Fitting a nanobody to an Acinetobacter Arm DNA-binding domain

The surface covered by this nanobody consists of β-strands and a neighbouring loop on an Arm DNA-binding domain-containing protein from Acinetobacter. It is largely polar, offering exposed backbone and long, positively charged side chains, with acidic groups among them.

Target sequence: MSRAINRLTALKVKNLKFDESTSNKYTDGDGLYLQINKNGSKYWRMDYTNPITKKRNTLALGVYPTIALEQARKRRDEVKLQLAEGKDPASERDSKREQAKLVVYQKVC

Starting nanobody sequence: QVQLVESGGGLVQPGRSLRLSCAASGYASGDINWAWYRQAPGKQRELVASIDEGGSTYYADSVKGRFTISRDNGKNTVYLQMNSLKPEDTAVYYCNVNADDYWGQGTQVTVSS

Predicted complex (target, then binder):
């Protein structure tokens, strides 16, 4: 494979604006990209292949600037590890959310 | 596996019409956004039209009023109706899902006298 990783810069991410003539998808590599919506908001997303179903899916990784470029890359690397282990990141996130709800319930009760 | 299969291209005279189709498989259900791109020899691939999951469309200025994008969610298929074709529309046309980096072979459209 010859695709580069870490293709974005913090300055580029800051200065990118919505452009209706483009996809508004700006790739950093290994499935991570910045998506710009019409209202100008910027989101980190990651395209991946579900290792169980073999279907393409997309995972939300956070909102810029609350999640900066380097933090989005850390989240990408965590997802890459889950994929290498044969896990679906979306399913793992759902299981973690359900476990967190159980912990909160136990503390209240 | 992602598969994108474009069809409906051909050789036509200026002023005529073509209808392109693209069927996709291998994407998870939900949140499907379609686009048509084209690439002429020696040029970069350019966005021609798009339609999001909600039905909102975009058209490049060079095709507005002549091309219409539509979708059939039940068939996982996108269409491009191309009317009043011009020699400048000559290109290989590619469909795309969610601006992902998977591409089919495309379908050749040639507009020539």
């Amino acid at each position: 494979m010859s695709r580069a990783i870490n293709r974005l810069t913090a300055l580029k991410v800051k200065n990118l604006k919505f452009d209706e003539s483009t996809s508004n998808k700006y790739t950093d590599g290994d499935g991570l990209y910045l998506q710009i919506n019409k209202n100008g908001s910027k989101y980190w997303r990651m395209d991946y292949t579900n290792p169980i179903t073999k279907k393409r899916n997309t995972l939300a990784l956070g909102v810029y600037p609350t999640i900066a470029l380097e933090q989005a890359r850390k989240r990408r690397d965590e997802v890459k590890l889950q994929l290498a282990e044969g896990k679906d990141p979306a399913s793992e996130r759902d299981s973690k959310r359900e476990q967190a709800k159980l912990v909160v319930y136990q503390k209240v009760c | 596996q992602v598969q994108l299969v474009e069809s409906g291209g051909g050789l036509v005279q200026p002023g005529r019409s073509l209808r392109l189709s693209c069927a996709a498989s291998g994407y998870a259900s939900g949140d499907i956004n379609w686009a048509w791109y084209r690439q002429a020899p020696g040029k970069q691939r350019e966005l021609v039209a798009s339609i999001d999951e909600g039905g909102s469309t975009y058209y490049a200025d060079s095709v507005k009023g002549r091309f219409t994008i539509s979708r059939d969610n039940g068939k996982n298929t996108v269409y491009l109706q191309m009317n009043s074709l011009k020699p400048e529309d000559t290109a290989v046309y590619y469909c795309n899902v969610n601006a992902d980096d998977y591409w089919g072979q495309g379908t050749q459209v040639t507009v020539s006298s």

Residues are numbered sequentially along each chain, without an antibody numbering scheme. All structures and binding outcomes described here are computed predictions, and none comes from an experiment.

The starting interface centres on target R56. In the binder's CDR1 loop, G26 and A28 form backbone hydrogen bonds with the R56 backbone, while Y27 lies against the residue. From CDR3, D100 forms a salt bridge with the same arginine and Y102 rests against it. Binder N98 and A99 make backbone hydrogen bonds to target K25. At the target loop, binder L47 touches T22, and binder Y58 covers E20 and S21. Each mutant is made from the best design so far, which at the outset is this starting nanobody.

Mutant 1. Against the starting design, D100V is predicted to make a far poorer binder. Binder D100 pairs with target R56, although it also sits near the like charge of target D47. Valine removes both the attraction and the repulsion, and no reliable binding pose emerges. The salt bridge therefore seems worth more than the nearby acid costs.

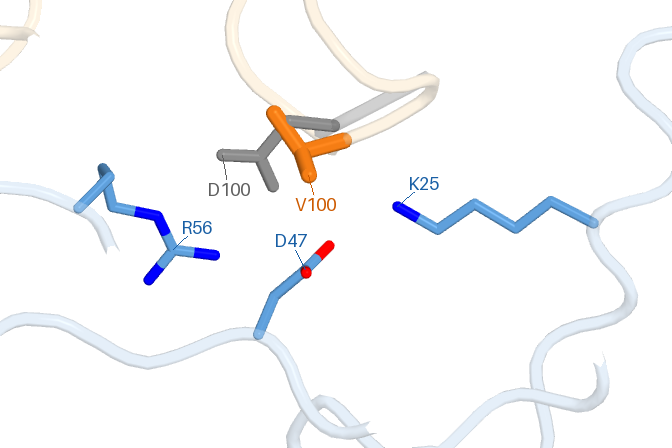
D100V overlaid on the earlier pose near target K25, D47 and R56, with the old side chain gray, the new one orange and target residues blue. Dashes in these pictures mark polar contacts in a single prediction; the description keeps to bonds found in a majority of the models.

Mutant 2. Modelling suggests that G26A/N98A/D100E greatly hinders recognition of the target. Binder G26 and N98 originally make backbone hydrogen bonds to target R56 and K25, respectively. Position 100 stays acidic, yet the mutant cannot be placed with confidence. Altered loop geometry is a possible cause, but the three mutations are not separated here.

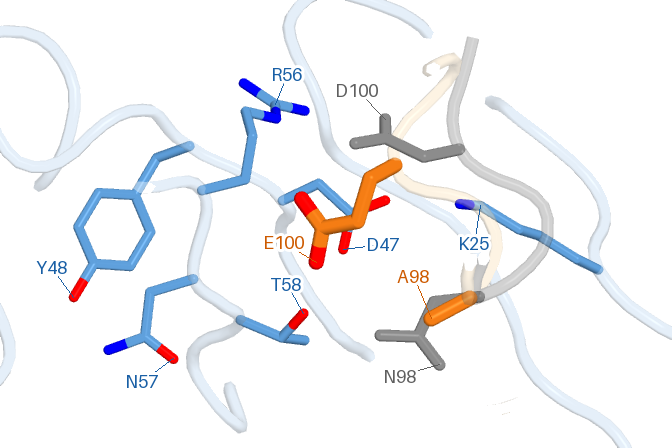
D100E and N98A overlaid on the earlier pose, with target K25, D47, R56 and T58.

Mutant 3. The predicted interface of Y58E/D100L/Y102D is far worse than that of the best design so far. The binder gives up the ring that covers target E20 and S21, along with the acid and one of the rings beside target R56. No dependable pose remains to show which loss matters most.

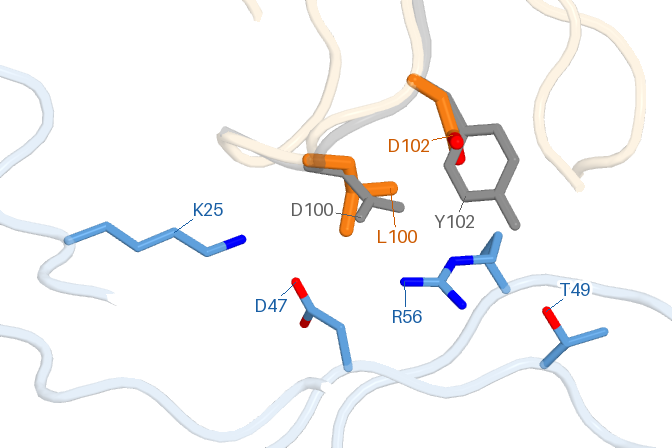
D100L and Y102D overlaid on the earlier pose, with target K25, D47, T49 and R56.

Mutant 4. Against the best design so far, G26N/Y58D/Y102N loses heavily on predicted binding. Small polar side chains replace the tyrosines touching the target loop and R56, and CDR1 loses a flexible glycine. The new contacts are uncertain, though an acid at binder position 58 might be repelled by target E20.

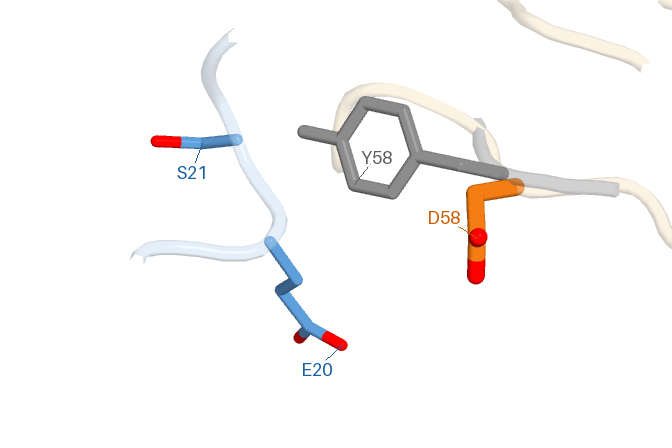
Y58D overlaid on the earlier pose, beside target E20 and S21.

Mutant 5. A28S/Y58R/N98H is predicted to leave the nanobody a much poorer binder. The mutations reach all three CDRs, at residues that contact target R56 and N57, E20 and S21, and K25. Arginine might seem a natural partner for target E20, but this combination yields no trustworthy pose in which to judge it.

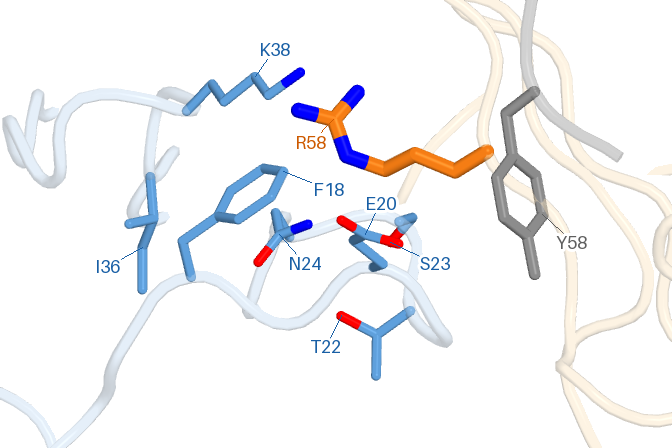
Y58R among target residues including F18, E20, T22 and K38.

Mutant 6. The model suggests that A28L/D100Q/Y102Q severely impairs recognition. All three original residues contact target R56, through backbone, charge and ring, respectively, and the mutant has no well-defined placement. Glutamine cannot form the salt bridge at binder position 100, so the result agrees with D100V, although the other mutations may contribute.

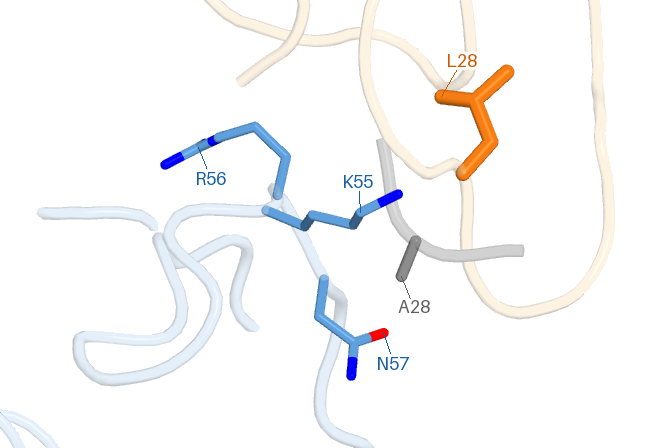
A28L overlaid on the earlier pose, beside target K55, R56 and N57.

Mutant 7. With A28D/G54F/A99G, the interface is expected to be far worse than in the best design so far. Binder A28 and A99 rest against target N57 and K25, respectively, whereas G54 in CDR2 has no consistent contact. The mutant's pose is unresolved. Removing one glycine and introducing another could alter the loops themselves.

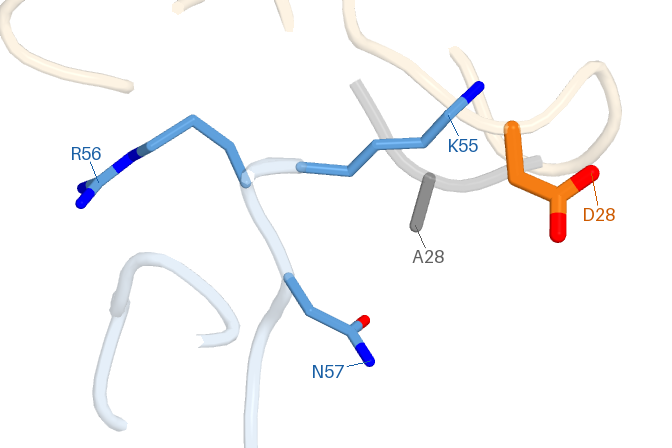
A28D overlaid on the earlier pose, beside target K55, R56 and N57.

Mutant 8. A99N loses to the best design so far on predicted binding. This CDR3 asparagine keeps the backbone hydrogen bond to target K25, but its packing shifts from K25 to target S23. The exchange suggests that alanine's small methyl group suits the space beside the lysine better than a larger, polar amide does.

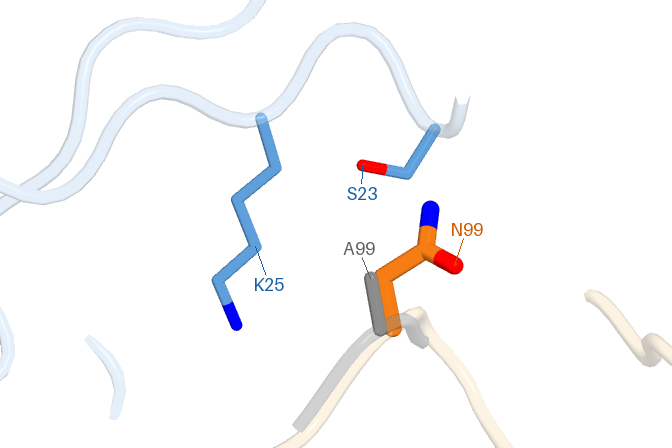
A99N beside target S23 and K25.

Mutant 9. Y27G/Y58D/Y102F is predicted to give a far weaker binder. Of the tyrosines against target R56, one loses its whole side chain and the other only its hydroxyl. An acid also replaces the ring beside target E20 and S21. With no convincing pose, these effects cannot be disentangled.

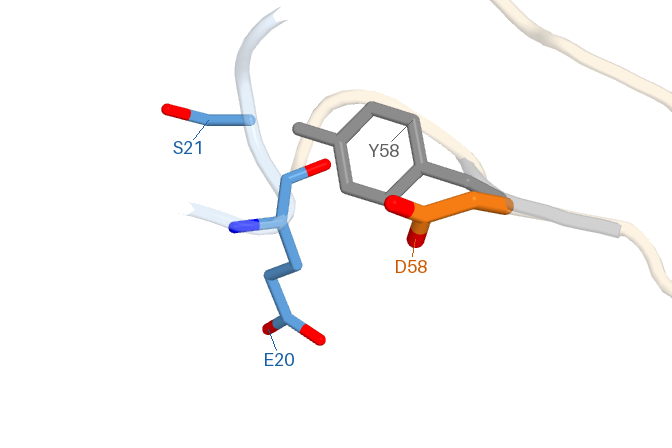
Y58D overlaid on the earlier pose, with target E20 and S21.

Mutant 10. Modelling indicates that Y27V sharply reduces recognition. Binder Y27 lies against target R56, and with valine there the complex is no longer confidently predicted. A broad aromatic ring can pack along an arginine in a way that a short, branched side chain cannot, which plausibly explains the loss.

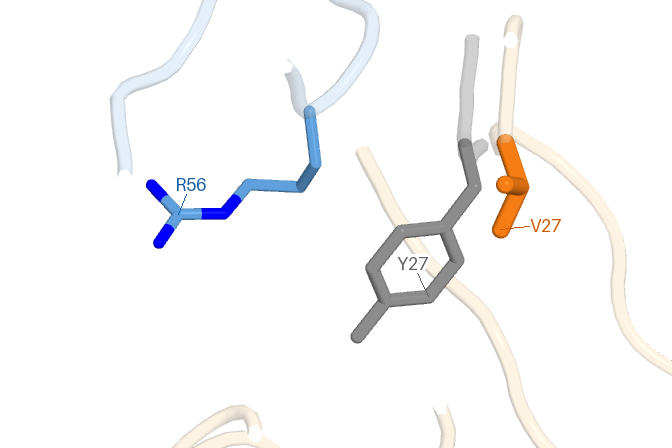
Y27V overlaid on the earlier pose, beside target R56.

Mutant 11. The computed interface of D101W is much worse than that of the best design so far. Binder D101, in CDR3, has no persistent target contact, and the mutant has no reliable pose, so contacts do not explain the result. Tryptophan may disturb the loop that positions binder D100 and Y102.

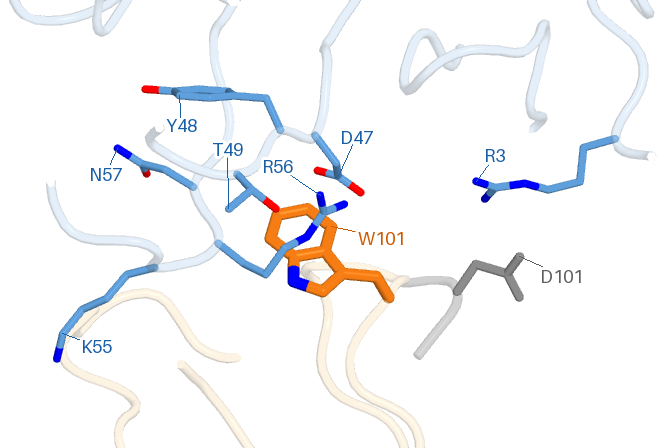
D101W overlaid on the earlier pose, among target residues including D47, T49, K55 and R56.

Mutant 12. A28F/Y58S/A99E falls far behind the best design so far in predicted binding. Larger residues replace the alanines against target N57 and K25, while serine replaces the ring on the target loop. No clear placement results. Any attraction between the new glutamate and target K25 appears insufficient to support this combination.

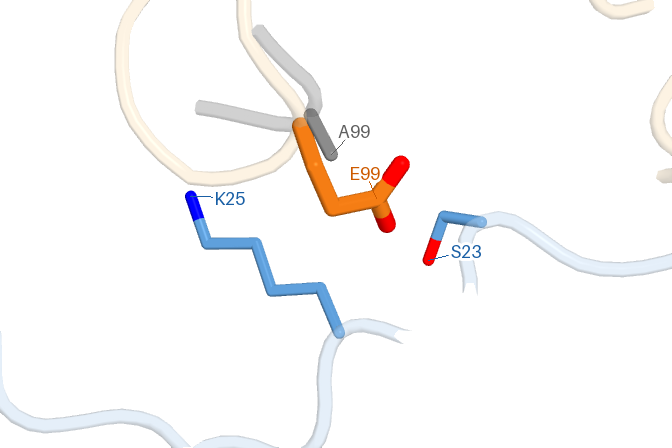
A99E overlaid on the earlier pose, beside target S23 and K25.

Mutant 13. A28E/Y58M/D100E is predicted to make a better binder. Binder E28 keeps alanine's backbone hydrogen bond with target R56 and its contact with N57. It adds hydrogen bonds to target N50 and T53 and packs along T53, K55 and R56. Binder M58 lies against target F18 and E20 instead of E20 and S21, giving its flexible, nonpolar side chain an aromatic partner. Binder E100 retains the R56 salt bridge and now touches target D47, despite their like charges. Elsewhere, binder N98 gains a hydrogen bond to target T58, and binder D61 approaches the like charge of target E20. The reach of E28 is an attractive explanation, but no mutation can be credited alone. All three are carried forward in the new best design so far.

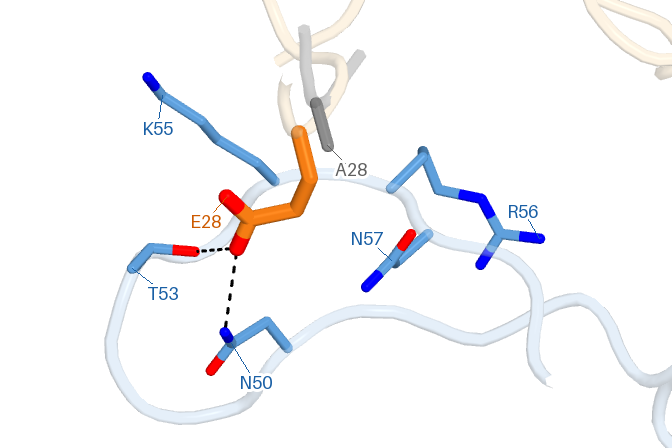
A28E with target N50, T53, K55, R56 and N57.

Mutant 14. The model suggests that E28Y strongly hinders recognition relative to this new design. Tyrosine replaces the glutamate that hydrogen bonds to target N50 and T53, and the pose becomes uncertain. A bulky, rigid ring probably cannot reproduce the fit of a flexible acid in this polar, lysine-bordered site.

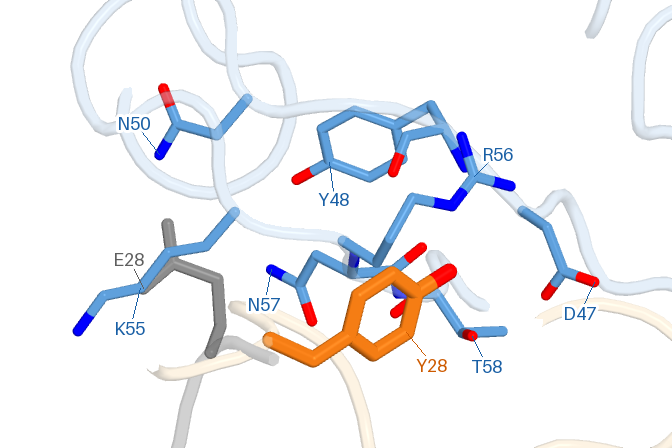
E28Y overlaid on the earlier pose, among target residues including N50, K55, R56 and N57.

Mutant 15. The predicted interface of N33K is better than that of the best design so far. In CDR1, the asparagine only grazes target R45, and the lysine only brushes target S23 and Q35. The hydrogen bond from binder N98 to target T58 disappears. These contacts do not account for the gain. K33 is carried forward alongside E28, M58 and E100.

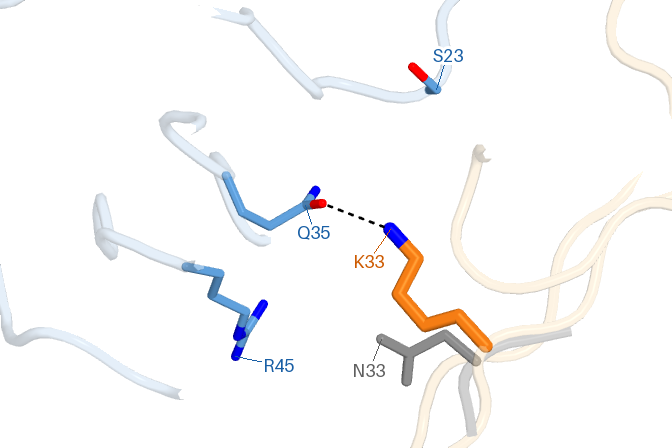
N33K with target S23, Q35 and R45.

Mutant 16. Against the updated design, K33Y/N98S/Y102W loses by a wide margin on predicted binding. It removes the new lysine, shortens a residue with a backbone hydrogen bond to target K25, and enlarges a ring against target R56. Crowding or a change in CDR3 shape is possible, but no secure pose is available to distinguish them.

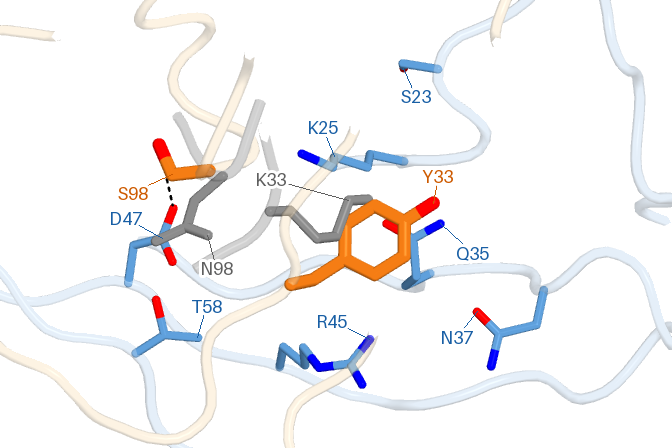
K33Y and N98S among target residues including S23, K25, Q35, R45 and T58.

Mutant 17. N98D is predicted to leave a far poorer binder. Binder N98 makes a backbone hydrogen bond to target K25, which aspartate could in principle preserve, yet the mutant cannot be positioned reliably. Because the two residues are nearly the same size, the likely difficulty is the lost amide or the added negative charge in an already acidic CDR3 near target D47.

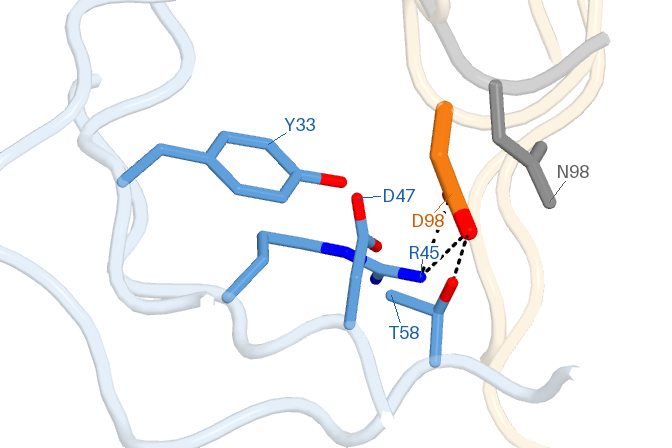
N98D with target Y33, R45, D47 and T58.

Mutant 18. Modelling suggests that E28T greatly weakens recognition. Binder E28 hydrogen bonds to target N50 and T53 and lies along K55, whereas the threonine mutant has no dependable pose. Threonine probably lacks the reach for those bonds. Since the smaller alanine supports a pose in the starting design, branching next to the backbone may also be unfavorable.

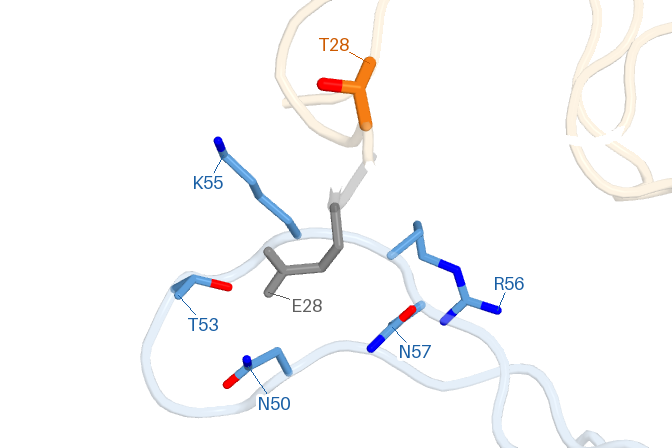
E28T overlaid on the earlier pose, with target N50, T53, K55, R56 and N57.

The best design overall is mutant 15, which differs from the start by A28E/N33K/Y58M/D100E. It is predicted to bind far better than the starting nanobody, with moderate confidence in the modelled interface. Its contacts also include a backbone hydrogen bond from binder T57 to target K38 and a salt bridge from binder K64 to target E20.

Final nanobody sequence: QVQLVESGGGLVQPGRSLRLSCAASGYESGDIKWAWYRQAPGKQRELVASIDEGGSTMYADSVKGRFTISRDNGKNTVYLQMNSLKPEDTAVYYCNVNAEDYWGQGTQVTVSS

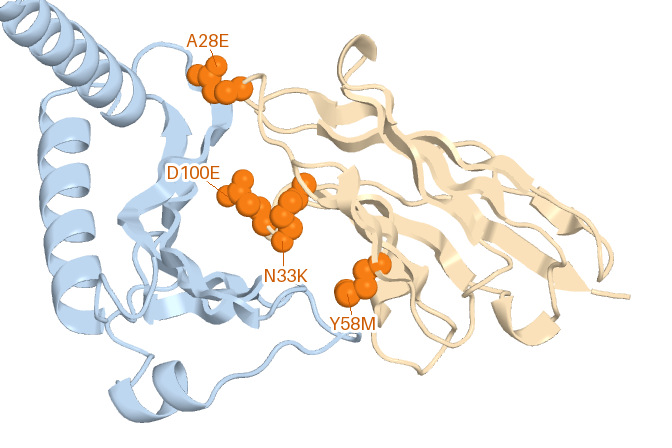
The final complex, with the target pale blue, the binder pale orange and side chains that differ from the start shown as orange spheres.

For this target, the predictions favor a binder that surrounds R56, with backbone hydrogen bonds from binder positions 26 and 28, tyrosines at 27 and 102, and an acid at 100. Single mutations support the importance of 27, 28 and 100, while 26 and 102 are changed only in combinations. Glutamate is preferred at 28, where it reaches target N50 and T53. Beside target K25, the favored binder residues are a neutral asparagine at 98 and a small alanine at 99. Methionine at binder position 58 fits against target F18 and E20, although its separate contribution is unknown, and lysine at 33 helps for reasons the contacts leave unclear. The predictions argue against removing the binder's acid at 100 or its ring at 27, placing an aromatic or β-branched residue at 28, making 98 acidic, enlarging 99, or replacing D101 with tryptophan.